User: How does a binder grip a surface where exposed charges surround a tryptophan and a stretch of open backbone? The target is copper-exporting P-type ATPase A from Bacteroidales, possibly just one domain of it, and the binder is a nanobody, numbered sequentially rather than by an antibody scheme.

Target: MKTRKLFLFAISLLLFGLTANAQEKKNGKQKKDVVTFTVNMTCDNCKKRIEKNVSWEKGVKDLRVDLEKKAVTITYNPQKTTKEKLKTTIEKLEYTCEIAE

Starting nanobody: EVQLVESGGGLVQPGRSLTLSCAASGFTVRDYGMGWYRQAPGKQRELVAAIRLVATYYADSVKGRFTISRDNAKNSIYLQMNSLRPEDTALYYCARLELGSPTSPPDVWGQGTQVTVSS

The two are predicted to dock like this:
């Protein structure tokens, strides 16, 4: 009677809510990840070379290069690139590039 | 609804300076590469300067004289043109660039602003 219909209606609304949330995450939510590399750069020209070549890489959202700490921090869209591709981009400039902890 | 609107062109004497502005709507300039192109009469459109995050690019013919900049709060880019020469005379276009390199083909163009450098 009334209680049974209300229970079935509530279950349907919960399933709808879960489905909608999953669909929104899958379809529209911008994802970003962050990676920091230790890079054997030694000078301002090295920093500029890294900035130039990483800034234009597809999927890069933000870039911070700290020459004193030898750290390159990249915010990126993991659906468009990977930390391995970003590592390769830096290594092609003939720098060593390791993930920092 | 994506639009780029250039302004600031005009007639100037050689050696003088001019600042071009480009206001963007329908997207956030910070998320894209942005550039200035120019087209002189009878010539192909050429990239003059580009900006992406912290990186800038300049054509050799304008290095040291032109400076591209971005103001994220105004959703705009600018081209400061110093020491202008008659060969800088052209229609100047603001453009949104596809990522990958500063020479990536643009996917959005403004309508252009004329710069004429003449005595």

Reply: It has to cover nonpolar surface while compensating polar groups for the water they lose. All structures and outcomes here are computed, not measured.

Initially, the binder's Ala50 and Arg52 in CDR2, and Leu97, Leu99, Gly100 and Pro102 in CDR3, gather around Trp56 in a target loop. CDR2 also reaches the target's neighbouring helix and strand. Each mutant is compared with the baseline, the best design so far.

User: Does Glu98 to Tyr in the binder improve binding to the target?

Reply: No, it is predicted to make binding worse. This CDR3 glutamate only grazes target Trp56, and the mutant cannot be placed reliably, so the contacts don't explain the loss. Glu98 stays.

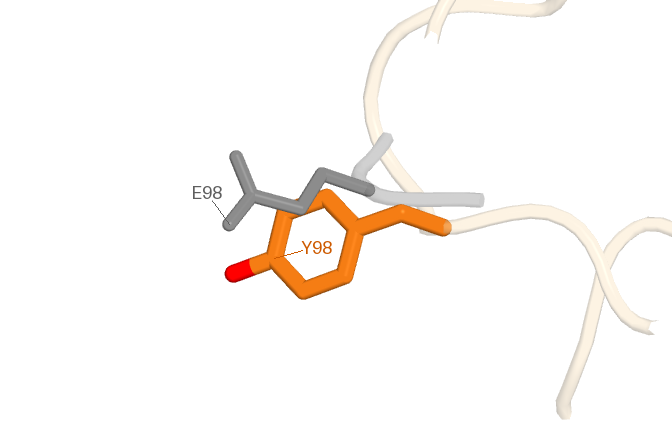
Glu98 to Tyr, with the old side chain gray and the new one orange; target residues, otherwise blue, are too distant to appear. Throughout, dashed lines are the polar contacts of just the one model drawn; a bond that most other predictions lack is treated as absent in the text.

User: Rate Val54 to Leu as positive, negative or null for affinity.

Reply: Positive, the predictions suggest. In CDR2, valine rests against Glu51 of the target helix. Leucine keeps that contact, reaches target Leu63 on the strand, and adds a backbone hydrogen bond to target Ser55. Its extra length probably helps it span helix and strand. Leu54 joins the baseline.

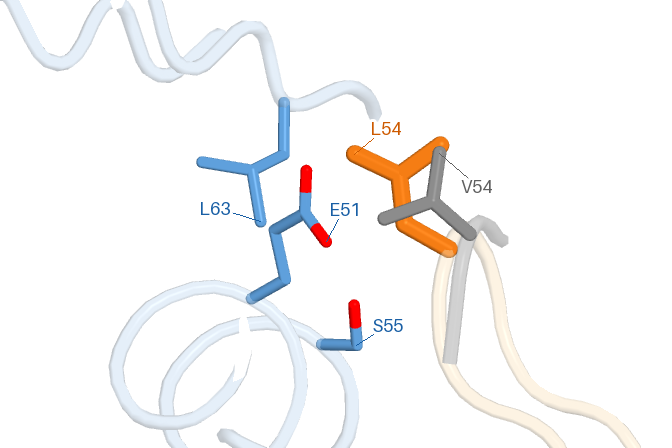
Val54 to Leu, with target Glu51, Ser55 and Leu63.

User: Does Arg52 to Gln hurt binding?

Reply: Yes, it hurts predicted binding. Arginine hydrogen-bonds to the backbone of target Ser55 and Val60 while lying against Ser55 and Trp56. The shorter glutamine keeps the Ser55 bond and Trp56 contact but misses Val60. Binder Ala55 now meets target Trp56, while binder Leu97 and Gly100 lose their hold on it, suggesting a disturbance that spreads to CDR3.

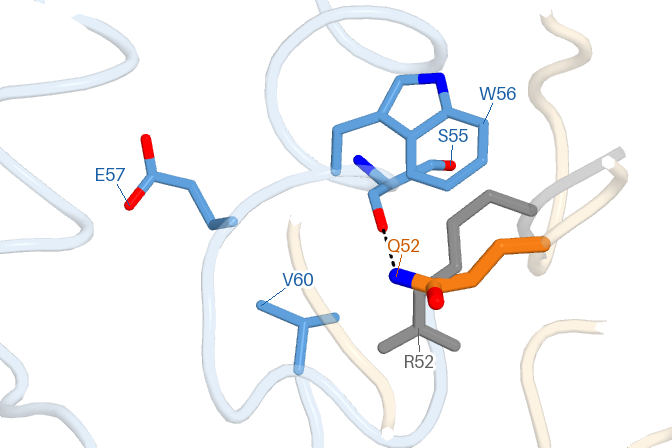
Arg52 to Gln, with target Ser55, Trp56, Glu57 and Val60.

User: Is Asp31 to Glu bad news for binding?

Reply: No, neither good nor bad in the predictions. In the baseline model, this CDR1 aspartate forms a salt bridge with target Lys61, whereas the longer glutamate finds no lasting partner. The bridge seems to contribute little, as is common for ion pairs exposed to water. Asp31 stays.

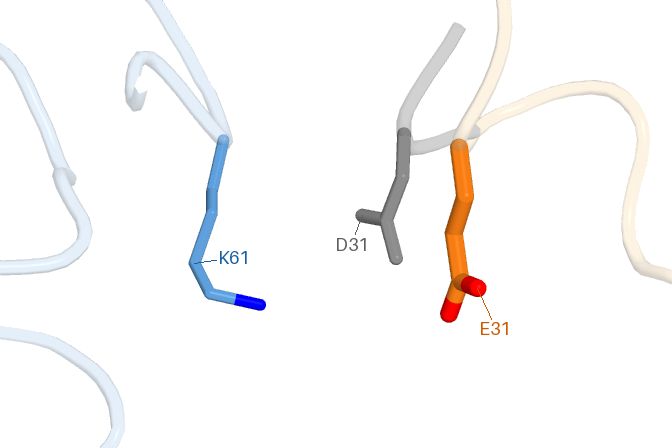
Asp31 to Glu, with target Lys61.

User: Classify binding after Leu53 to Lys as increased, decreased or unchanged.

Reply: Decreased, by a large predicted margin. This CDR2 leucine lies across target Ser55, Val60 and Lys61. The mutant has no dependable bound structure, but a plausible cause is that lysine brings a positive charge into a packed spot beside the target's own lysine.

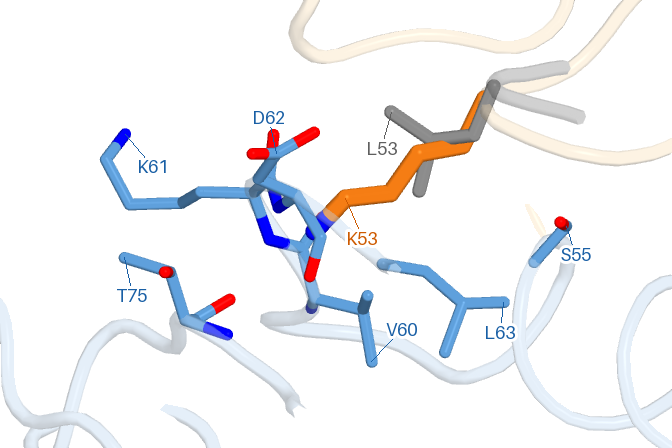
Leu53 to Lys, laid onto the earlier design's pose, with target Ser55, Val60, Lys61, Asp62, Leu63 and Thr75.

User: Does Ser101 to Met improve binding?

Reply: No, it is computed to be roughly neutral. Both side chains merely brush target Trp56 from CDR3, so methionine's added nonpolar surface apparently finds little to cover. Ser101 stays.

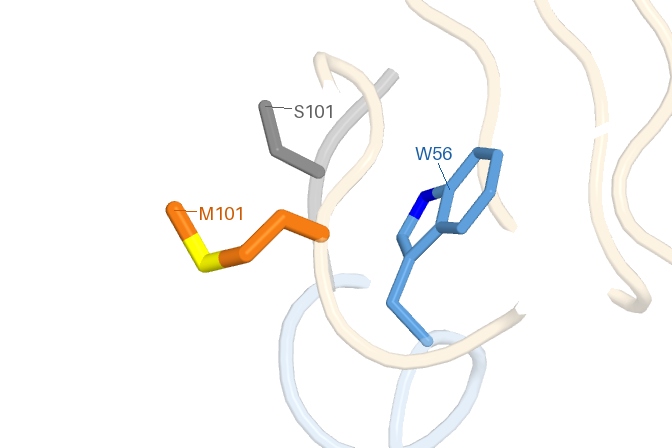
Ser101 to Met, with target Trp56.

User: Is Ala55 to Glu positive, negative or null for affinity?

Reply: Strongly negative, by prediction. The small CDR2 alanine sits against Lys52 of the target helix. Glutamate might seem a natural partner for that lysine, yet no convincing binding arrangement emerges. It may be too bulky here, or be repelled by nearby target Glu51.

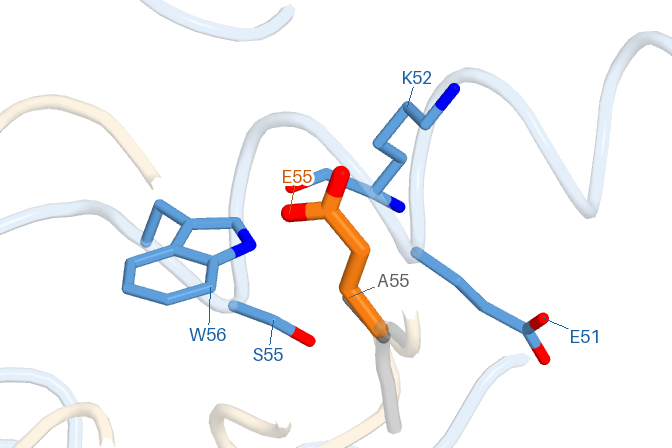
Ala55 to Glu, laid onto the earlier design's pose, with target Glu51, Lys52, Ser55 and Trp56.

User: Does Leu97 to Asp hurt binding?

Reply: No, modelled binding is essentially unchanged. Aspartate gives up leucine's contact with target Trp56, which also loses its packing with binder Ala50 and its backbone hydrogen bond with binder Gly100. In exchange, binder Ala55 meets that tryptophan and binder Glu98 forms a salt bridge with target Lys80. Gains and losses may cancel, and the substitution is not kept.

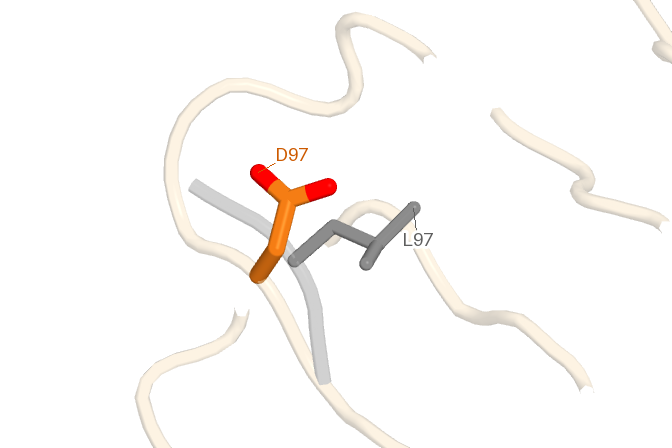
Leu97 to Asp, with the old binder laid onto the new pose and no target residue near enough to draw.

User: Is Leu97 to Ile bad news for binding?

Reply: No, the prediction is good news. Both isomers lean on target Trp56, so the contacts alone don't explain the gain. Isoleucine branches closer to the backbone and might steady CDR3 or fit the ring more closely. Ile97 is carried forward alongside Leu54.

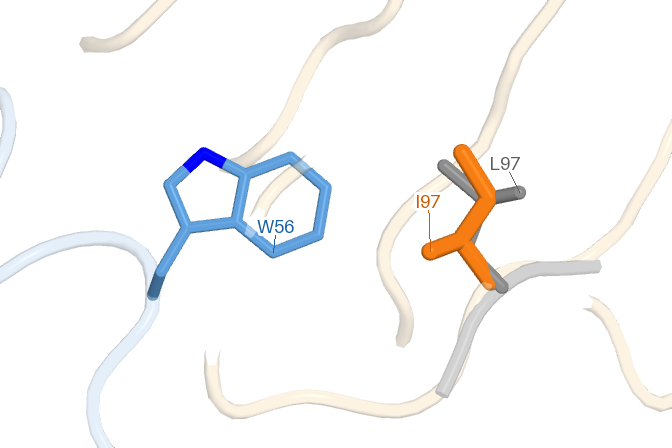
Leu97 to Ile, with target Trp56.

User: Does Leu99 to Glu leave binding increased, decreased or unchanged?

Reply: Increased, as modelled. Leucine touches target Trp56 and Lys58. Glutamate lets go of the tryptophan but still lies along Lys58, and it adds a hydrogen bond to the backbone of target Gly59 and a salt bridge with target Lys80. A carboxylate seems to suit these lysine-bearing loops better than a hydrocarbon. Glu99 enters the baseline.

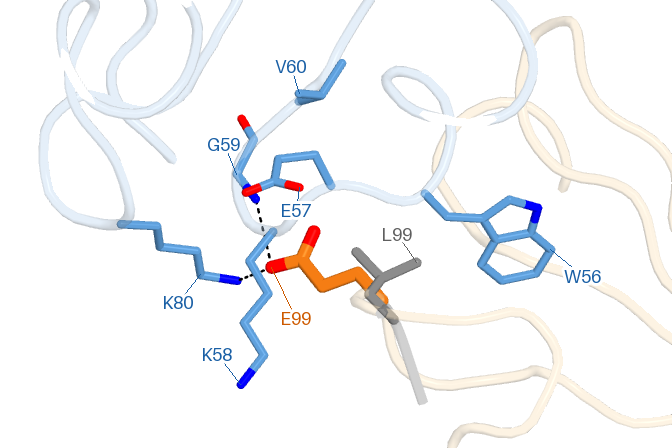
Leu99 to Glu, with target Trp56, Glu57, Lys58, Gly59, Val60 and Lys80.

User: Does Leu54 to Ile improve binding?

Reply: No, it is expected to weaken binding. Isoleucine still touches target Glu51 and Leu63, but the backbone hydrogen bond to target Ser55 disappears. Binder Arg52 and Glu99 also lose their bonds to the backbone of target Ser55 and Gly59, respectively. Branching near the backbone, which valine shares, may seat CDR2 less well.

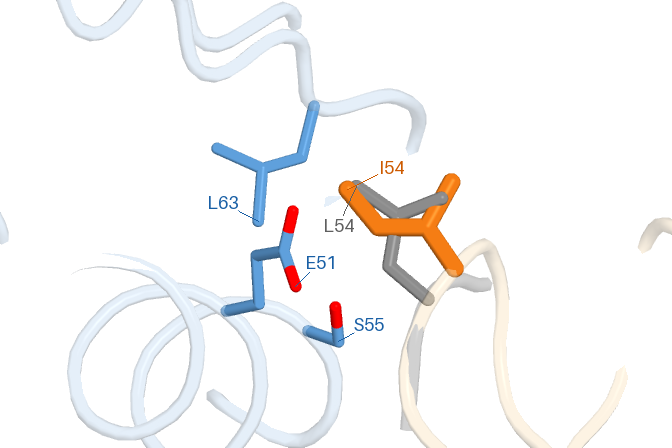
Leu54 to Ile, with target Glu51, Ser55 and Leu63.

User: How does Pro102 to Val rate for affinity: positive, negative or null?

Reply: Most likely null, on the predictions. Valine contacts target Trp56 as proline does, so a compact nonpolar side chain may be enough at this CDR3 position. The baseline keeps proline.

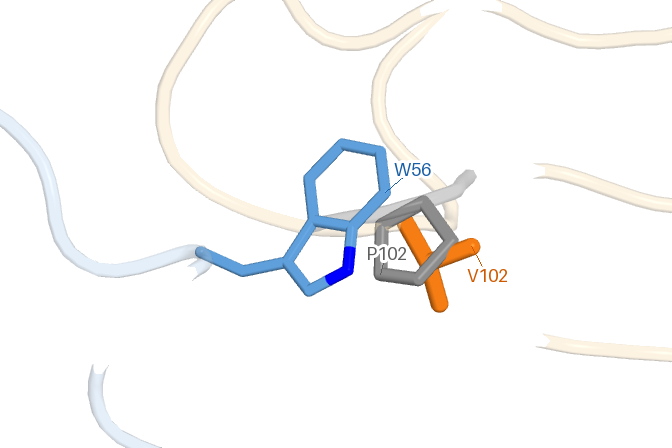
Pro102 to Val, with target Trp56.

User: Does Leu53 to Val hurt binding?

Reply: Yes, computed binding suffers. Valine retains target Ser55 and Asp62 and picks up Leu63, but no longer reaches Val60 or Lys61. A salt bridge gained between binder Asp31 and target Lys61 does not make up the difference. Leucine's reach appears to matter as well as its nonpolar character.

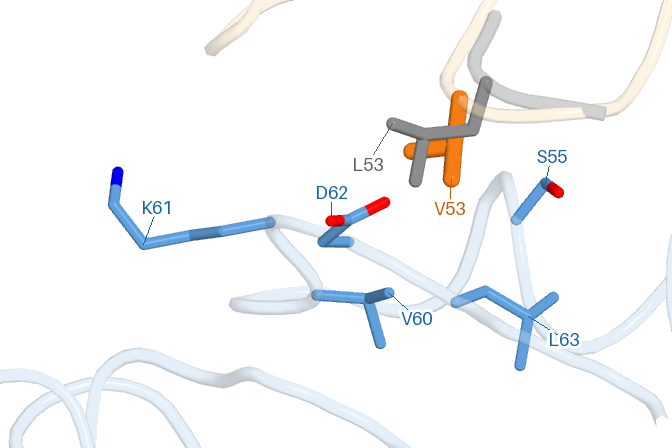
Leu53 to Val, with target Ser55, Val60, Lys61, Asp62 and Leu63.

User: Is Arg52 to Leu bad news for binding?

Reply: Yes, it is predicted to be bad news. Leucine preserves the packing against target Ser55 and Trp56, but its side chain cannot hydrogen-bond to the backbone of Ser55 or Val60. Packing alone apparently cannot replace arginine's polar tip.

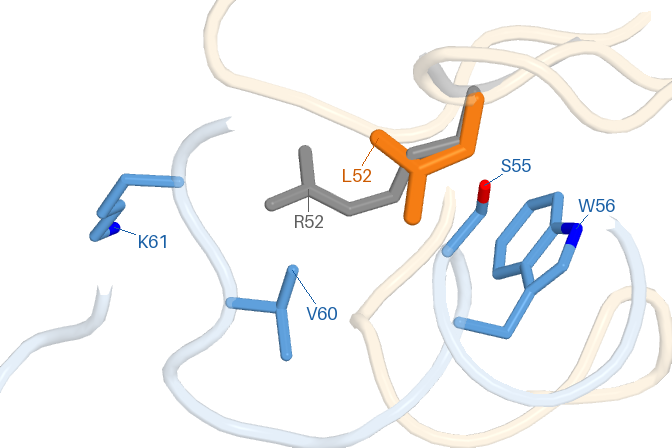
Arg52 to Leu, with target Ser55, Trp56, Val60 and Lys61.

User: Classify binding with Arg52 to Glu: increased, decreased or unchanged?

Reply: Sharply decreased in the predictions, with no trustworthy placement of the mutant. Arginine donates hydrogen bonds to the target's backbone oxygens. Glutamate cannot, and its negative charge would probably be repelled by them, which may be why it fares worse than neutral glutamine or leucine.

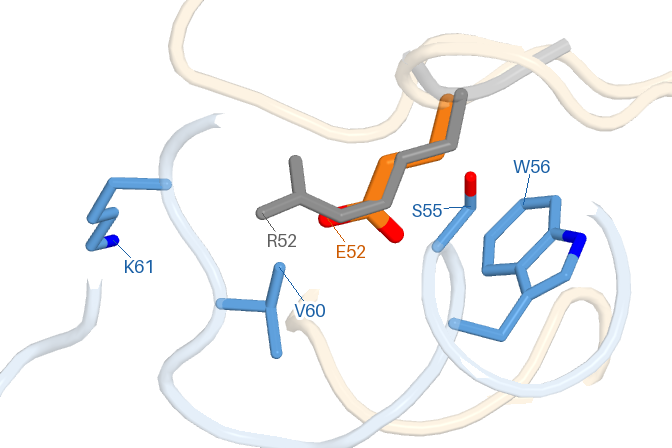
Arg52 to Glu, laid out with target Ser55, Trp56, Val60 and Lys61.

User: Does Leu54 to Tyr improve binding?

Reply: No, modelled binding gets worse. Tyrosine keeps the contacts with target Glu51 and Leu63 and the backbone bond to target Ser55, but binder Leu53 loses touch with target Val60. The larger ring may nudge its neighbour out of place, so Leu54 stays.

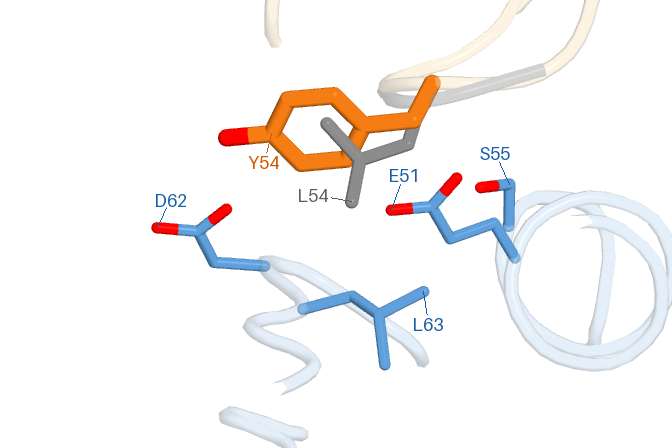
Leu54 to Tyr, with target Glu51, Ser55, Asp62 and Leu63.

User: Which design comes out best overall?

Reply: The one combining Val54 to Leu, Leu97 to Ile and Leu99 to Glu. It is predicted to bind far better than the starting nanobody, with moderate confidence in the modelled interface.

Final nanobody: EVQLVESGGGLVQPGRSLTLSCAASGFTVRDYGMGWYRQAPGKQRELVAAIRLLATYYADSVKGRFTISRDNAKNSIYLQMNSLRPEDTALYYCARIEEGSPTSPPDVWGQGTQVTVSS

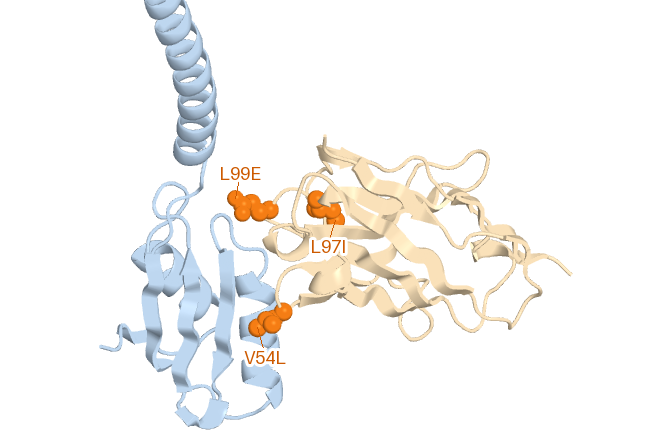
The whole final complex, with the target pale blue, the binder pale orange and the side chains that differ from the start as orange spheres.

User: What does this target want from a binder?

Reply: The predictions favor nonpolar packing around target Trp56, supplied by binder Ala50, Ile97 and Pro102, together with a backbone hydrogen bond from binder Gly100. Nearby, they favor glutamate at binder position 99, where it reaches target Lys80 and the backbone of Gly59.

In the binder's CDR2, they favor arginine at 52 as a long hydrogen-bond donor to the target backbone, leucines at 53 and 54 to cover the helix and strand, and a small alanine at 55. Binder positions 31, 101 and 102 tolerate the substitutions tried, without gain.

They argue most strongly against glutamate at binder positions 52 or 55 and lysine at 53. They also disfavor glutamine or leucine at 52, tyrosine at 54 or 98, and side chains that branch near the backbone at 53 or 54, even though that same shape is preferred at 97.